Side-chain substitutions in an antibody Fv modelled against an antibiotic biosynthesis monooxygenase

The starting design was an antibody Fv that lay across a helical stretch and the neighbouring strands of the antibiotic biosynthesis monooxygenase from Candidatus Aeolococcus gillhamiae. Its heavy domain (VH) sat mainly on the helices, while its light domain (VL) reached from there to the strands. All structures and binding effects described here were predicted by computation, and none was measured.

Target sequence: MAVAFLFEAEGADGSQYDEVMRGIGRAELDSDTPEGIISHIAGPTATGWRVVDVWESEEQAGRFYGSESFQKAASILPAMQQHSWQLHRLETYKAVRATGA

Starting design: VH: QVQLVESGPEMRKPGESLKISCKTSGYSFTDHMIAWVRQLPGKGLQWMGIIDPDDGYTRYHPSVQGHVTMSTDSSLTTAYLQWSSLKASDTGIYYCARVIHDNGFIYYFDSWGQGTLVTVSS VL: DIQLTQSPDSLAVSLGERATINCKSSQSLSNSFSGKYFLAWYQHKSGQPPKLLFFWASKRYSGVSDRFSGSGSGTDFTLTIDNLQAEDVALYYCQHIQFFKYNFGQGTKLEIK

Predicted structure:
């Protein structure tokens, strides 16, 4: 069952996000993509930073988020709030890959 | 059987240096991080920092950042906590603990050393 | 940092009765969908190292007596000890554990009445 994860970190910014992505080998588009990830969306909020990940399964998400490489990379962030939910419907119409390019 | 054996009690004066140790056995030393936790007089347990023996990664609690240094020696399967200049306020008990990653988003401390009493007084 | 406040600071309970220790966090420790909470419980007996009791708030660590139970959600968590035994005299701590954040509550001292 596909699952979505929302992460929010108050006070975090894009440079911290970029450092996390470098720490897990994902500084470049499609580099070192975790097994089972479907979608990754990241951007600023009024007070911090937000990420939405969509996974094929909660098990695959758990293996990635619980990995030491992710945990160490993410340790530079402020405390995060997280939420997850089972997807009722997932549709992808067009694959767009953008990091300011 | 997993064991963490800490060095014995220490008595020092303010301004002196000290290095205490946490000798591990019963597991592969580089597979798990080591946490340091202190208990100051009249206080509860307070997290100080973690160190990964595999790659040297460290993270310190802000209250001790710059005051203590953590290190490891993988050939001796030993973690160290070190002060270059002790303060009287450093008096307390210092524990090391093995950090376990459980599947998911969580680390926890499953095995602990007995604690090292550090007394700093004139 | 997330603050954890335990209550009471100390309690005395008769042998064979139930002890209840509360831990309240300054912000939610939940992933509300997964039912998993970023909270652990430890027992610290005099003259011994601390021992892990529960993680994920309610998941019993191996070897911990079934007289102990952990429960709660969101910001409010409880450690319960049924049929209290003399060996249960200790300090008890809750701990927030997420992304290399490891803050402890102030501790609760449990004694036999």
């Amino acid at each position: 069952m596909a699952v979505a994860f929302l992460f929010e970190a108050e006070g975090a910014d894009g440079s911290q996000y970029d450092e996390v992505m470098r720490g897990i080998g994902r500084a470049e588009l499609d580099s070192d993509t975790p097994e089972g990830i479907i979608s990754h969306i990241a951007g600023p909020t009024a007070t911090g930073w937000r990420v939405v990940d969509v996974w094929e399964s909660e098990e695959q998400a758990g293996r990635f988020y619980g990995s030491e490489s992710f945990q160490k990379a993410a340790s530079i962030l402020p405390a995060m709030q997280q939420h997850s939910w089972q997807l009722h419907r997932l549709e992808t119409y067009k694959a767009v890959r953008a990091t300011g390019a | 059987q997993v064991q963490l054996v800490e060095s014995g009690p220490e008595m020092r004066k303010p301004g002196e240096s000290l290095k205490i140790s946490c000798k591990t056995s019963g597991y592969s030393f580089t597979d798990h991080m080591i946490a340091w936790v202190r208990q100051l007089p009249g206080k509860g347990l307070q997290w100080m920092g973690i160190i990964d023996p595999d790659d040297g990664y460290t993270r310190y609690h802000p209250s001790v950042q710059g005051h203590v240094t953590m290190s490891t020696d993988s050939s001796l399967t030993t973690a160290y906590l070190q002060w270059s200049s002790l303060k009287a306020s450093d008096t307390g008990i210092y524990y090391c603990a093995r950090v376990i990653h459980d599947n998911g988003f969580i680390y926890y401390f499953d095995s602990w050393g007995q604690g090292t009493l550090v007394t700093v007084s004139s | 940092d997330i603050q954890l406040t335990q209550s009471p600071d100390s309690l005395a309970v008769s042998l064979g009765e139930r002890a209840t220790i509360n831990c309240k966090s300054s912000q939610s420790l939940s992933n509300s969908f997964s039912g998993k909470y970023f909270l652990a419980w430890y027992q610290h007996k005099s003259g011994q190292p601390p021992k892990l009791l529960f993680f994920w708030a309610s998941k019993r660590y191996s070897g911990v007596s079934d007289r102990f139970s952990g429960s709660g959600s969101g910001t409010d968590f409880t450690l319960t000890i049924d049929n209290l035994q003399a060996e249960d005299v200790a300090l008890y701590y809750c701990q927030h554990i997420q992304f290399f954040k490891y803050n402890f509550g102030q501790g609760t001292k449990l004694e036999i009445k």

Numbering is sequential along each chain and follows no antibody scheme. Binder residues carry the prefix VH or VL, and unprefixed residues belong to the target.

At the outset, target K72 formed salt bridges with VH D52 and VH D55 and lay against VH M33, VH Y57 and VL F100. VL F99 rested on F70, Q71, A74 and M80, and VL F33 covered the strand from S84 to Q86. Each mutant was made from, and compared with, the best design up to that point, called the working design.

The first mutant combined VH Y57F with VL N31Y and was predicted to strengthen binding greatly. In CDR-H2, VH F57 stayed against K72 but lacked the hydroxyl that had bonded to S75. In CDR-L1, VL Y31 exchanged a hydrogen bond to S84 for packing against F5 and a backbone bond to Q82, while VL S32 gained a bond to E58. Aromatic contact with the strands offered a plausible explanation, although neither substitution was tested alone. Both were carried forward.

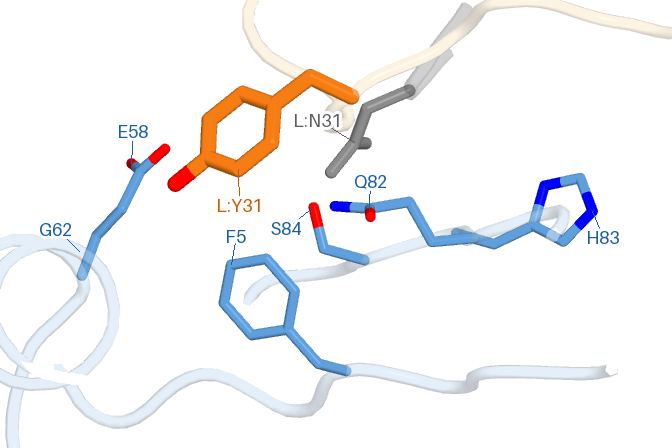
VL N31Y, with the old side chain in gray, the new one in orange and target residues, including F5, E58, Q82 and S84, in blue. Throughout, dashed lines are the polar contacts of just the one model drawn; the text follows the consensus of the predictions, so the two can differ.

VL F100H, in CDR-L3, was expected to leave binding about the same. Histidine lay against Q71, K72 and S75 just as phenylalanine had, which suggested that this polar helix face could accept a more polar ring. The working design kept phenylalanine.

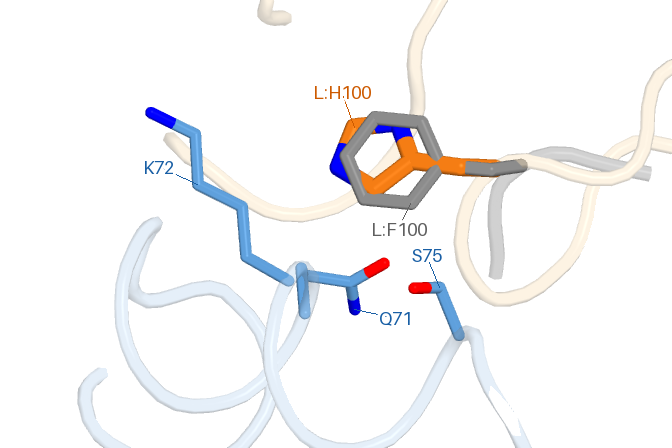
VL F100H beside target Q71, K72 and S75.

Pairing the reversion VH F57Y with VH N103D weakened predicted binding. The tyrosine remained on K72 and recovered its hydrogen bond to S75, and VH Y107 gained one to the backbone of G66. VH position 103 had no persistent contact as either residue. The contacts did not explain the decline, but they showed that added hydrogen bonds need not mean a better design. The pair was dropped.

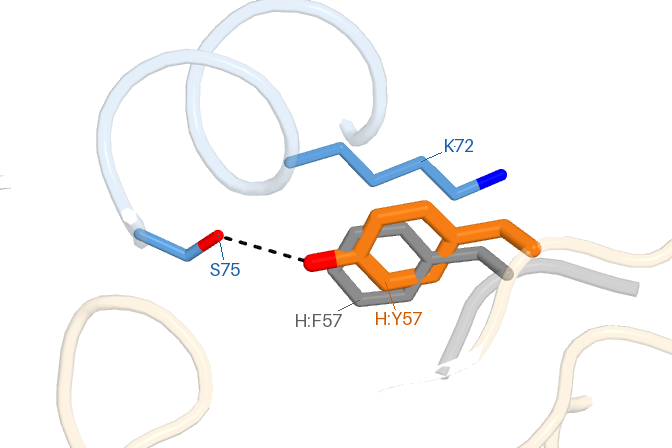
VH F57Y with target K72 and S75.

VH R59G was expected to hurt and was not kept. The CDR-H2 arginine had lain against S75 and bonded to its backbone, whereas glycine made no lasting contact. A long side chain was probably needed to reach this end of the helix.

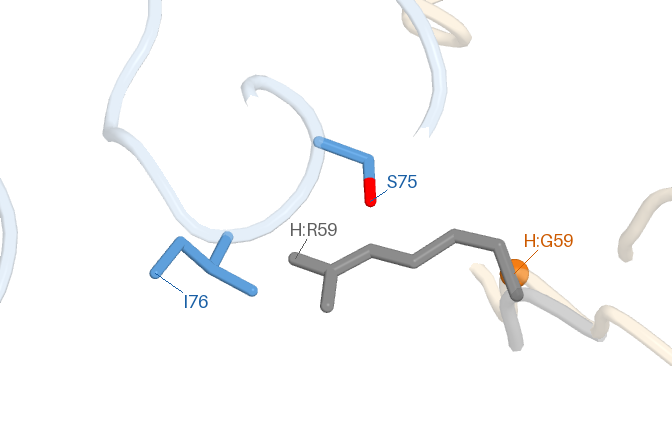
VH R59G near target S75 and I76.

With VH F105S, binding was predicted to strengthen. The CDR-H3 phenylalanine had rested on G62 and Y65, while serine only grazed G62, G66 and Q71. VL F99 gained contact with S75, but VL F100 lost it and VH R59 lost its backbone bond there. These changes gave no clear reason for the gain. Later models showed the serine bonding to the backbone of G66, so a small polar residue may have suited a helix left exposed by its glycines. The substitution entered the working design.

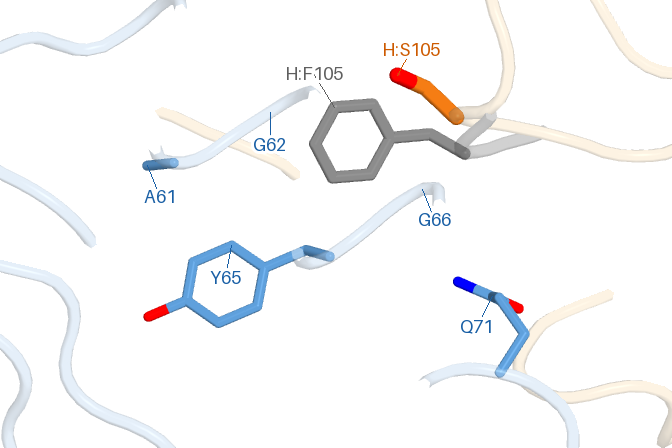
VH F105S among target G62, Y65, G66 and Q71.

The mutant carrying VH D52N and VL S32L was predicted to weaken binding severely and was discarded. The aspartate had formed a salt bridge with K72, despite lying near the like-charged E68, and the serine had touched F5 and bonded to E58. The mutant could not be placed reliably on the target, so its contacts were unknown. Loss of the charge, the hydroxyl or both could have been responsible.

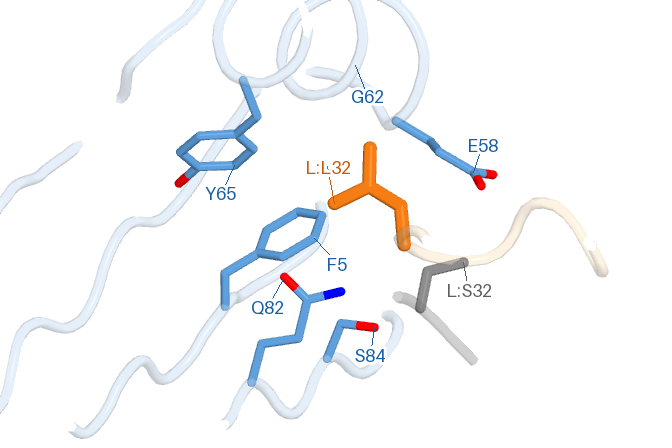
VL S32L with nearby target residues, including F5, E58 and Y65.

Weaker binding was predicted for VH Y107P. The CDR-H3 tyrosine had leaned on Q71, and proline made no stable contact. New interactions elsewhere, including VH H101 against E68, evidently did not compensate. Proline may have both shortened the reach of the side chain and constrained the loop, and tyrosine was retained.

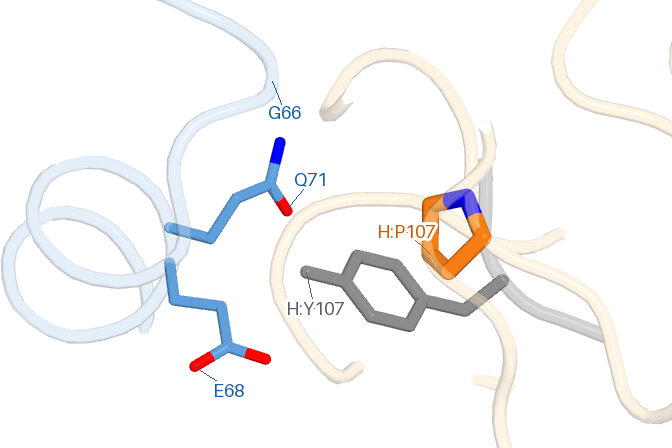
VH Y107P facing target G66, E68 and Q71.

VH Y107N together with VL S28G was also expected to hurt. Asparagine, like proline, failed to keep the contact with Q71. In CDR-L1, a backbone hydrogen bond to Q81 dwindled to a glancing contact, while VL S32 left F5 and VL S34 lost its bond to E58. Because both regions loosened, the cost could not be assigned to either substitution, and neither was kept.

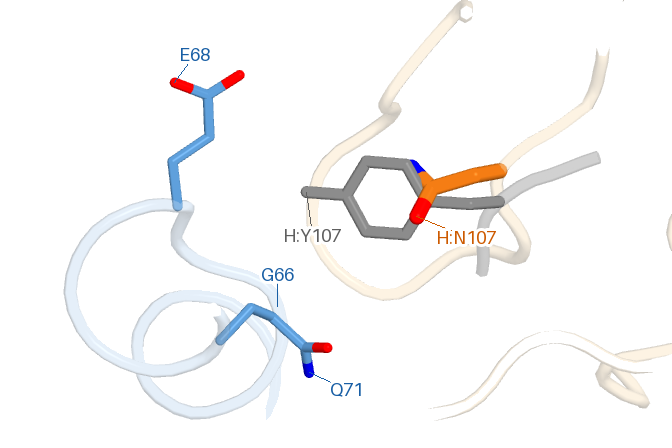
VH Y107N facing target G66, E68 and Q71.

VL F100L was expected to help and was carried forward. Leucine touched Q71 and K72 as phenylalanine had, and the differences lay around it. VL Q98 gained a bond to the backbone of M80 as VL Q27 lost one, VL Y31 made contact with F5, and VL F99 shifted from Q71 and S75 to L77. The smaller side chain may have let CDR-L3 settle more favorably while still covering the helix.

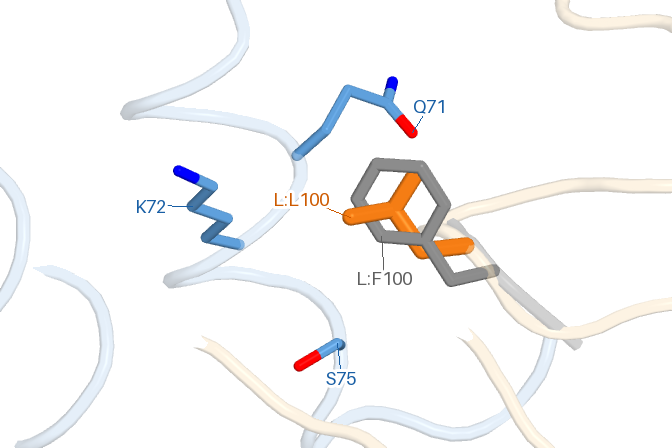
VL F100L beside target Q71, K72 and S75.

Combining the reversion VH S105F with VL F33L was predicted to weaken binding. VH S105 had touched Y65 and bonded to the backbone of G66, whereas phenylalanine simply lay over G62 and G66. VL F33 had spread across V3, E58, S84, W85 and Q86, with a backbone bond to S84, but leucine only brushed E58. The loss of strand coverage looked costly, although the reversion also undid an earlier gain. The working design was unchanged.

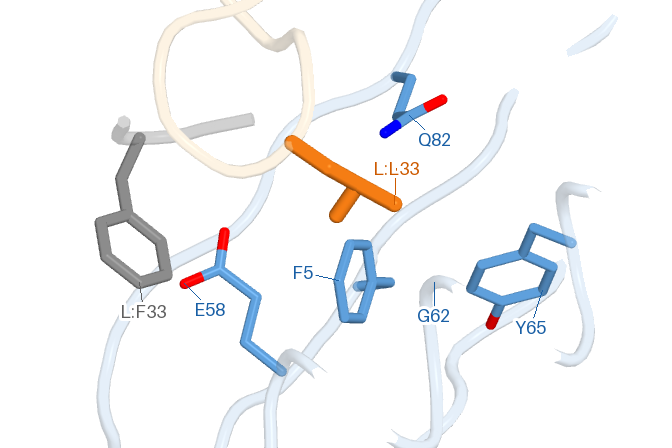
VL F33L, with the old binder laid onto the new pose, near target F5, E58, Y65 and Q82.

VH I100V made no appreciable difference to predicted binding and was not adopted. Neither residue held a steady contact from this CDR-H3 position, so shortening the side chain by one carbon presumably mattered little to the interface.

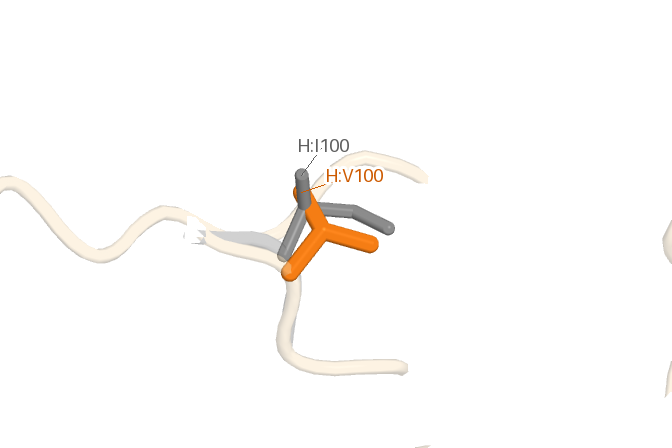
VH I100V, with no target residue close enough to be drawn.

VL K101Y was expected to hurt badly. The lysine had hydrogen-bonded to the backbone of S75 and L77, where the helix gave way to a loop. Tyrosine found no lasting partner, and contacts of VL F99 with L77 and VL S32 with F5 also disappeared. Free carbonyls at the end of a helix generally favor a flexible, positively charged donor, which may explain the preference. Lysine stayed.

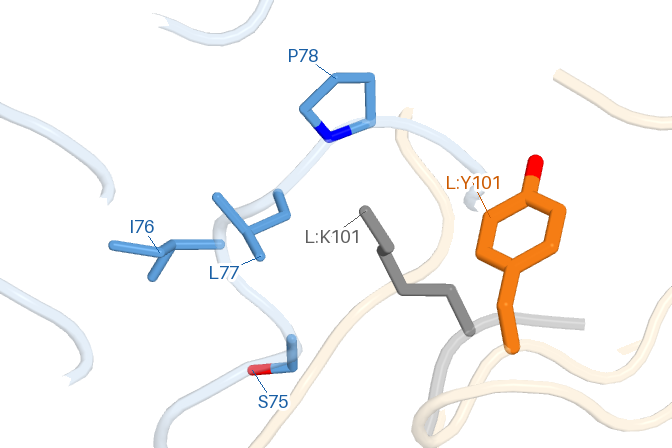
VL K101Y near target S75, I76, L77 and P78.

For VH N103D with VH Y107F, predicted binding was essentially unchanged. VH position 103 lost only a faint contact with R63. VH F107 gave up the tyrosine's bond to the backbone of G66, but stayed on Q71 and also met E68. Set beside the proline and asparagine mutants, this suggested that the ring mattered more than its hydroxyl. Neither substitution was taken up.

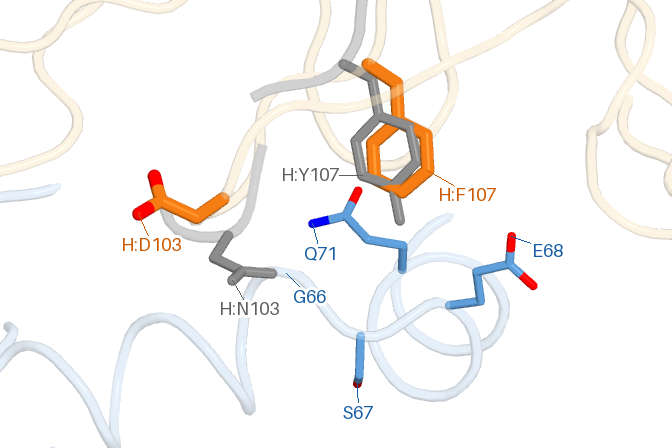
VH Y107F and VH N103D with target G66, S67, E68 and Q71.

VL Y31F was predicted to weaken binding and was set aside. The tyrosine had lain on F5 with a backbone bond to Q82, whereas phenylalanine moved to G62 and Y65. VL S30 took over a backbone bond to Q82, but VL F38 lost its packing there and VL Q98 its hydrogen bond. The hydroxyl appeared to help position the ring and its loop, although no bond from the hydroxyl itself was identified.

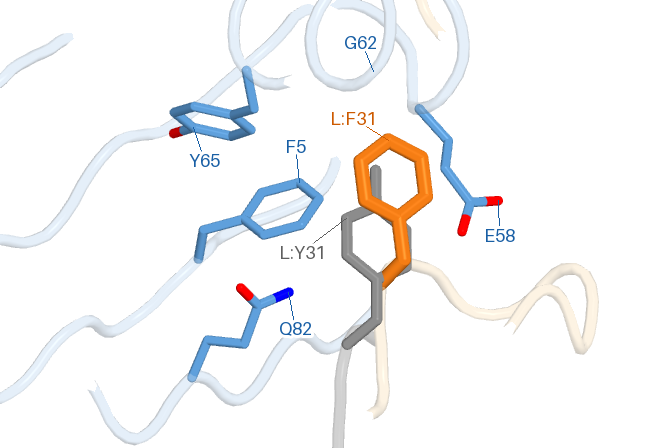
VL Y31F among target F5, G62, Y65 and Q82.

Together, VH G104E and VL F38Y were expected to help. The glutamate only skimmed G66, where glycine had made no steady contact, but the adjacent VH S105 gained hydrogen bonds to G62 and Q71. VL Y38 preserved the packing on Q82 and added a hydrogen bond to it, a natural pairing of hydroxyl and amide. Either set of bonds might have outweighed the contacts that VL F99 lost with Q71 and L77. Both substitutions joined the working design.

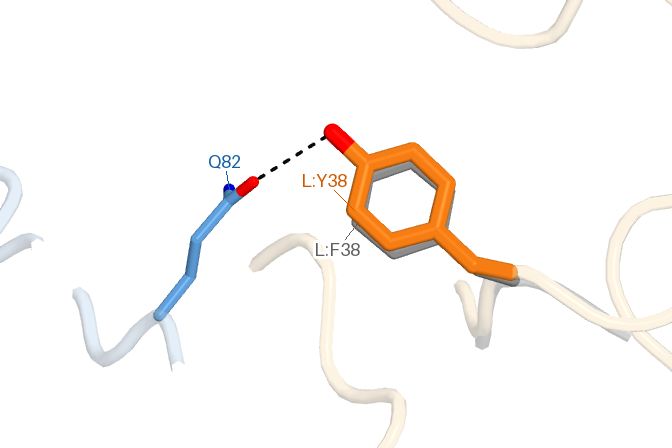
VL F38Y beside target Q82.

VL L100T was predicted to weaken binding sharply. Leucine had covered Q71 and K72, whereas threonine touched only S75. VH M33 also left E68 and VH S105 lost its bonds to G62 and Q71, although VL F99 regained Q71. Phenylalanine, histidine and leucine had all reached Q71 and K72, so threonine was probably too short to fill this site.

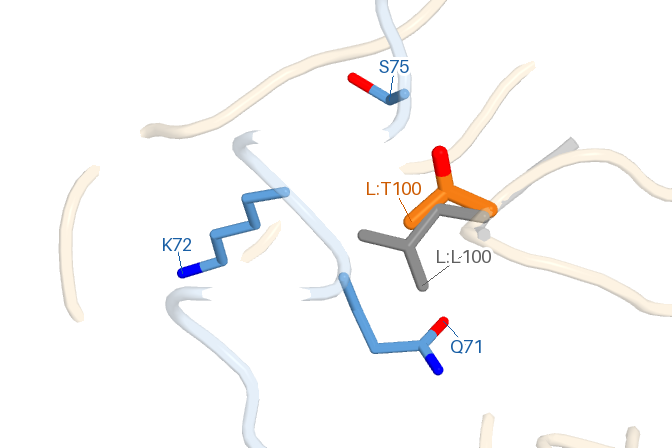
VL L100T beside target Q71, K72 and S75.

The best design overall carried VH Y57F, VH G104E, VH F105S, VL N31Y, VL F38Y and VL F100L. Its interface was modelled with confidence, and it was predicted to bind far better than the starting design.

Final design: VH: QVQLVESGPEMRKPGESLKISCKTSGYSFTDHMIAWVRQLPGKGLQWMGIIDPDDGFTRYHPSVQGHVTMSTDSSLTTAYLQWSSLKASDTGIYYCARVIHDNESIYYFDSWGQGTLVTVSS VL: DIQLTQSPDSLAVSLGERATINCKSSQSLSYSFSGKYYLAWYQHKSGQPPKLLFFWASKRYSGVSDRFSGSGSGTDFTLTIDNLQAEDVALYYCQHIQFLKYNFGQGTKLEIK

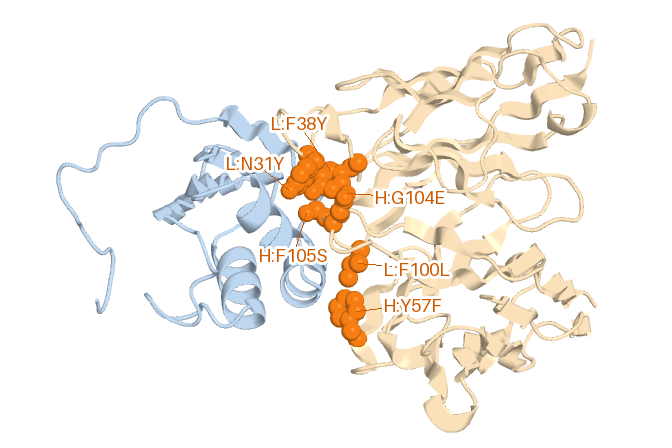
The whole final complex, with the target in pale blue, the binder in pale orange and side chains that differ from the start as orange spheres.

On the target's helices, the predictions favored enclosing K72 with the acidic VH D52 and VH D55 and the nonpolar VH M33, VH F57 and VL L100. Leucine did best of the residues tried at VL position 100. They also favored an aromatic ring at VH position 107 against Q71, serine over phenylalanine at VH position 105 beside G62 and G66, and the long basic side chains of VH R59 and VL K101 around S75. VL F99 covered F70, A74 and M80, but was never varied.

On the strands, the favored arrangement placed VL Y31 against F5, VL F33 across S84 to Q86 and VL Y38 on Q82, with VL S32 and VL S34 bonding to the nearby E58. Of these, only VL Y31 was probed alone, so the other preferences rested on paired substitutions or on contacts. The predictions argued most strongly against threonine at VL position 100, tyrosine at VL position 101, and removing the charge of VH D52 together with the hydroxyl of VL S32. More broadly, they favored side chains sized to their sites, with polar groups placed where the target offered a partner, over simply adding bulk or hydrogen bonds.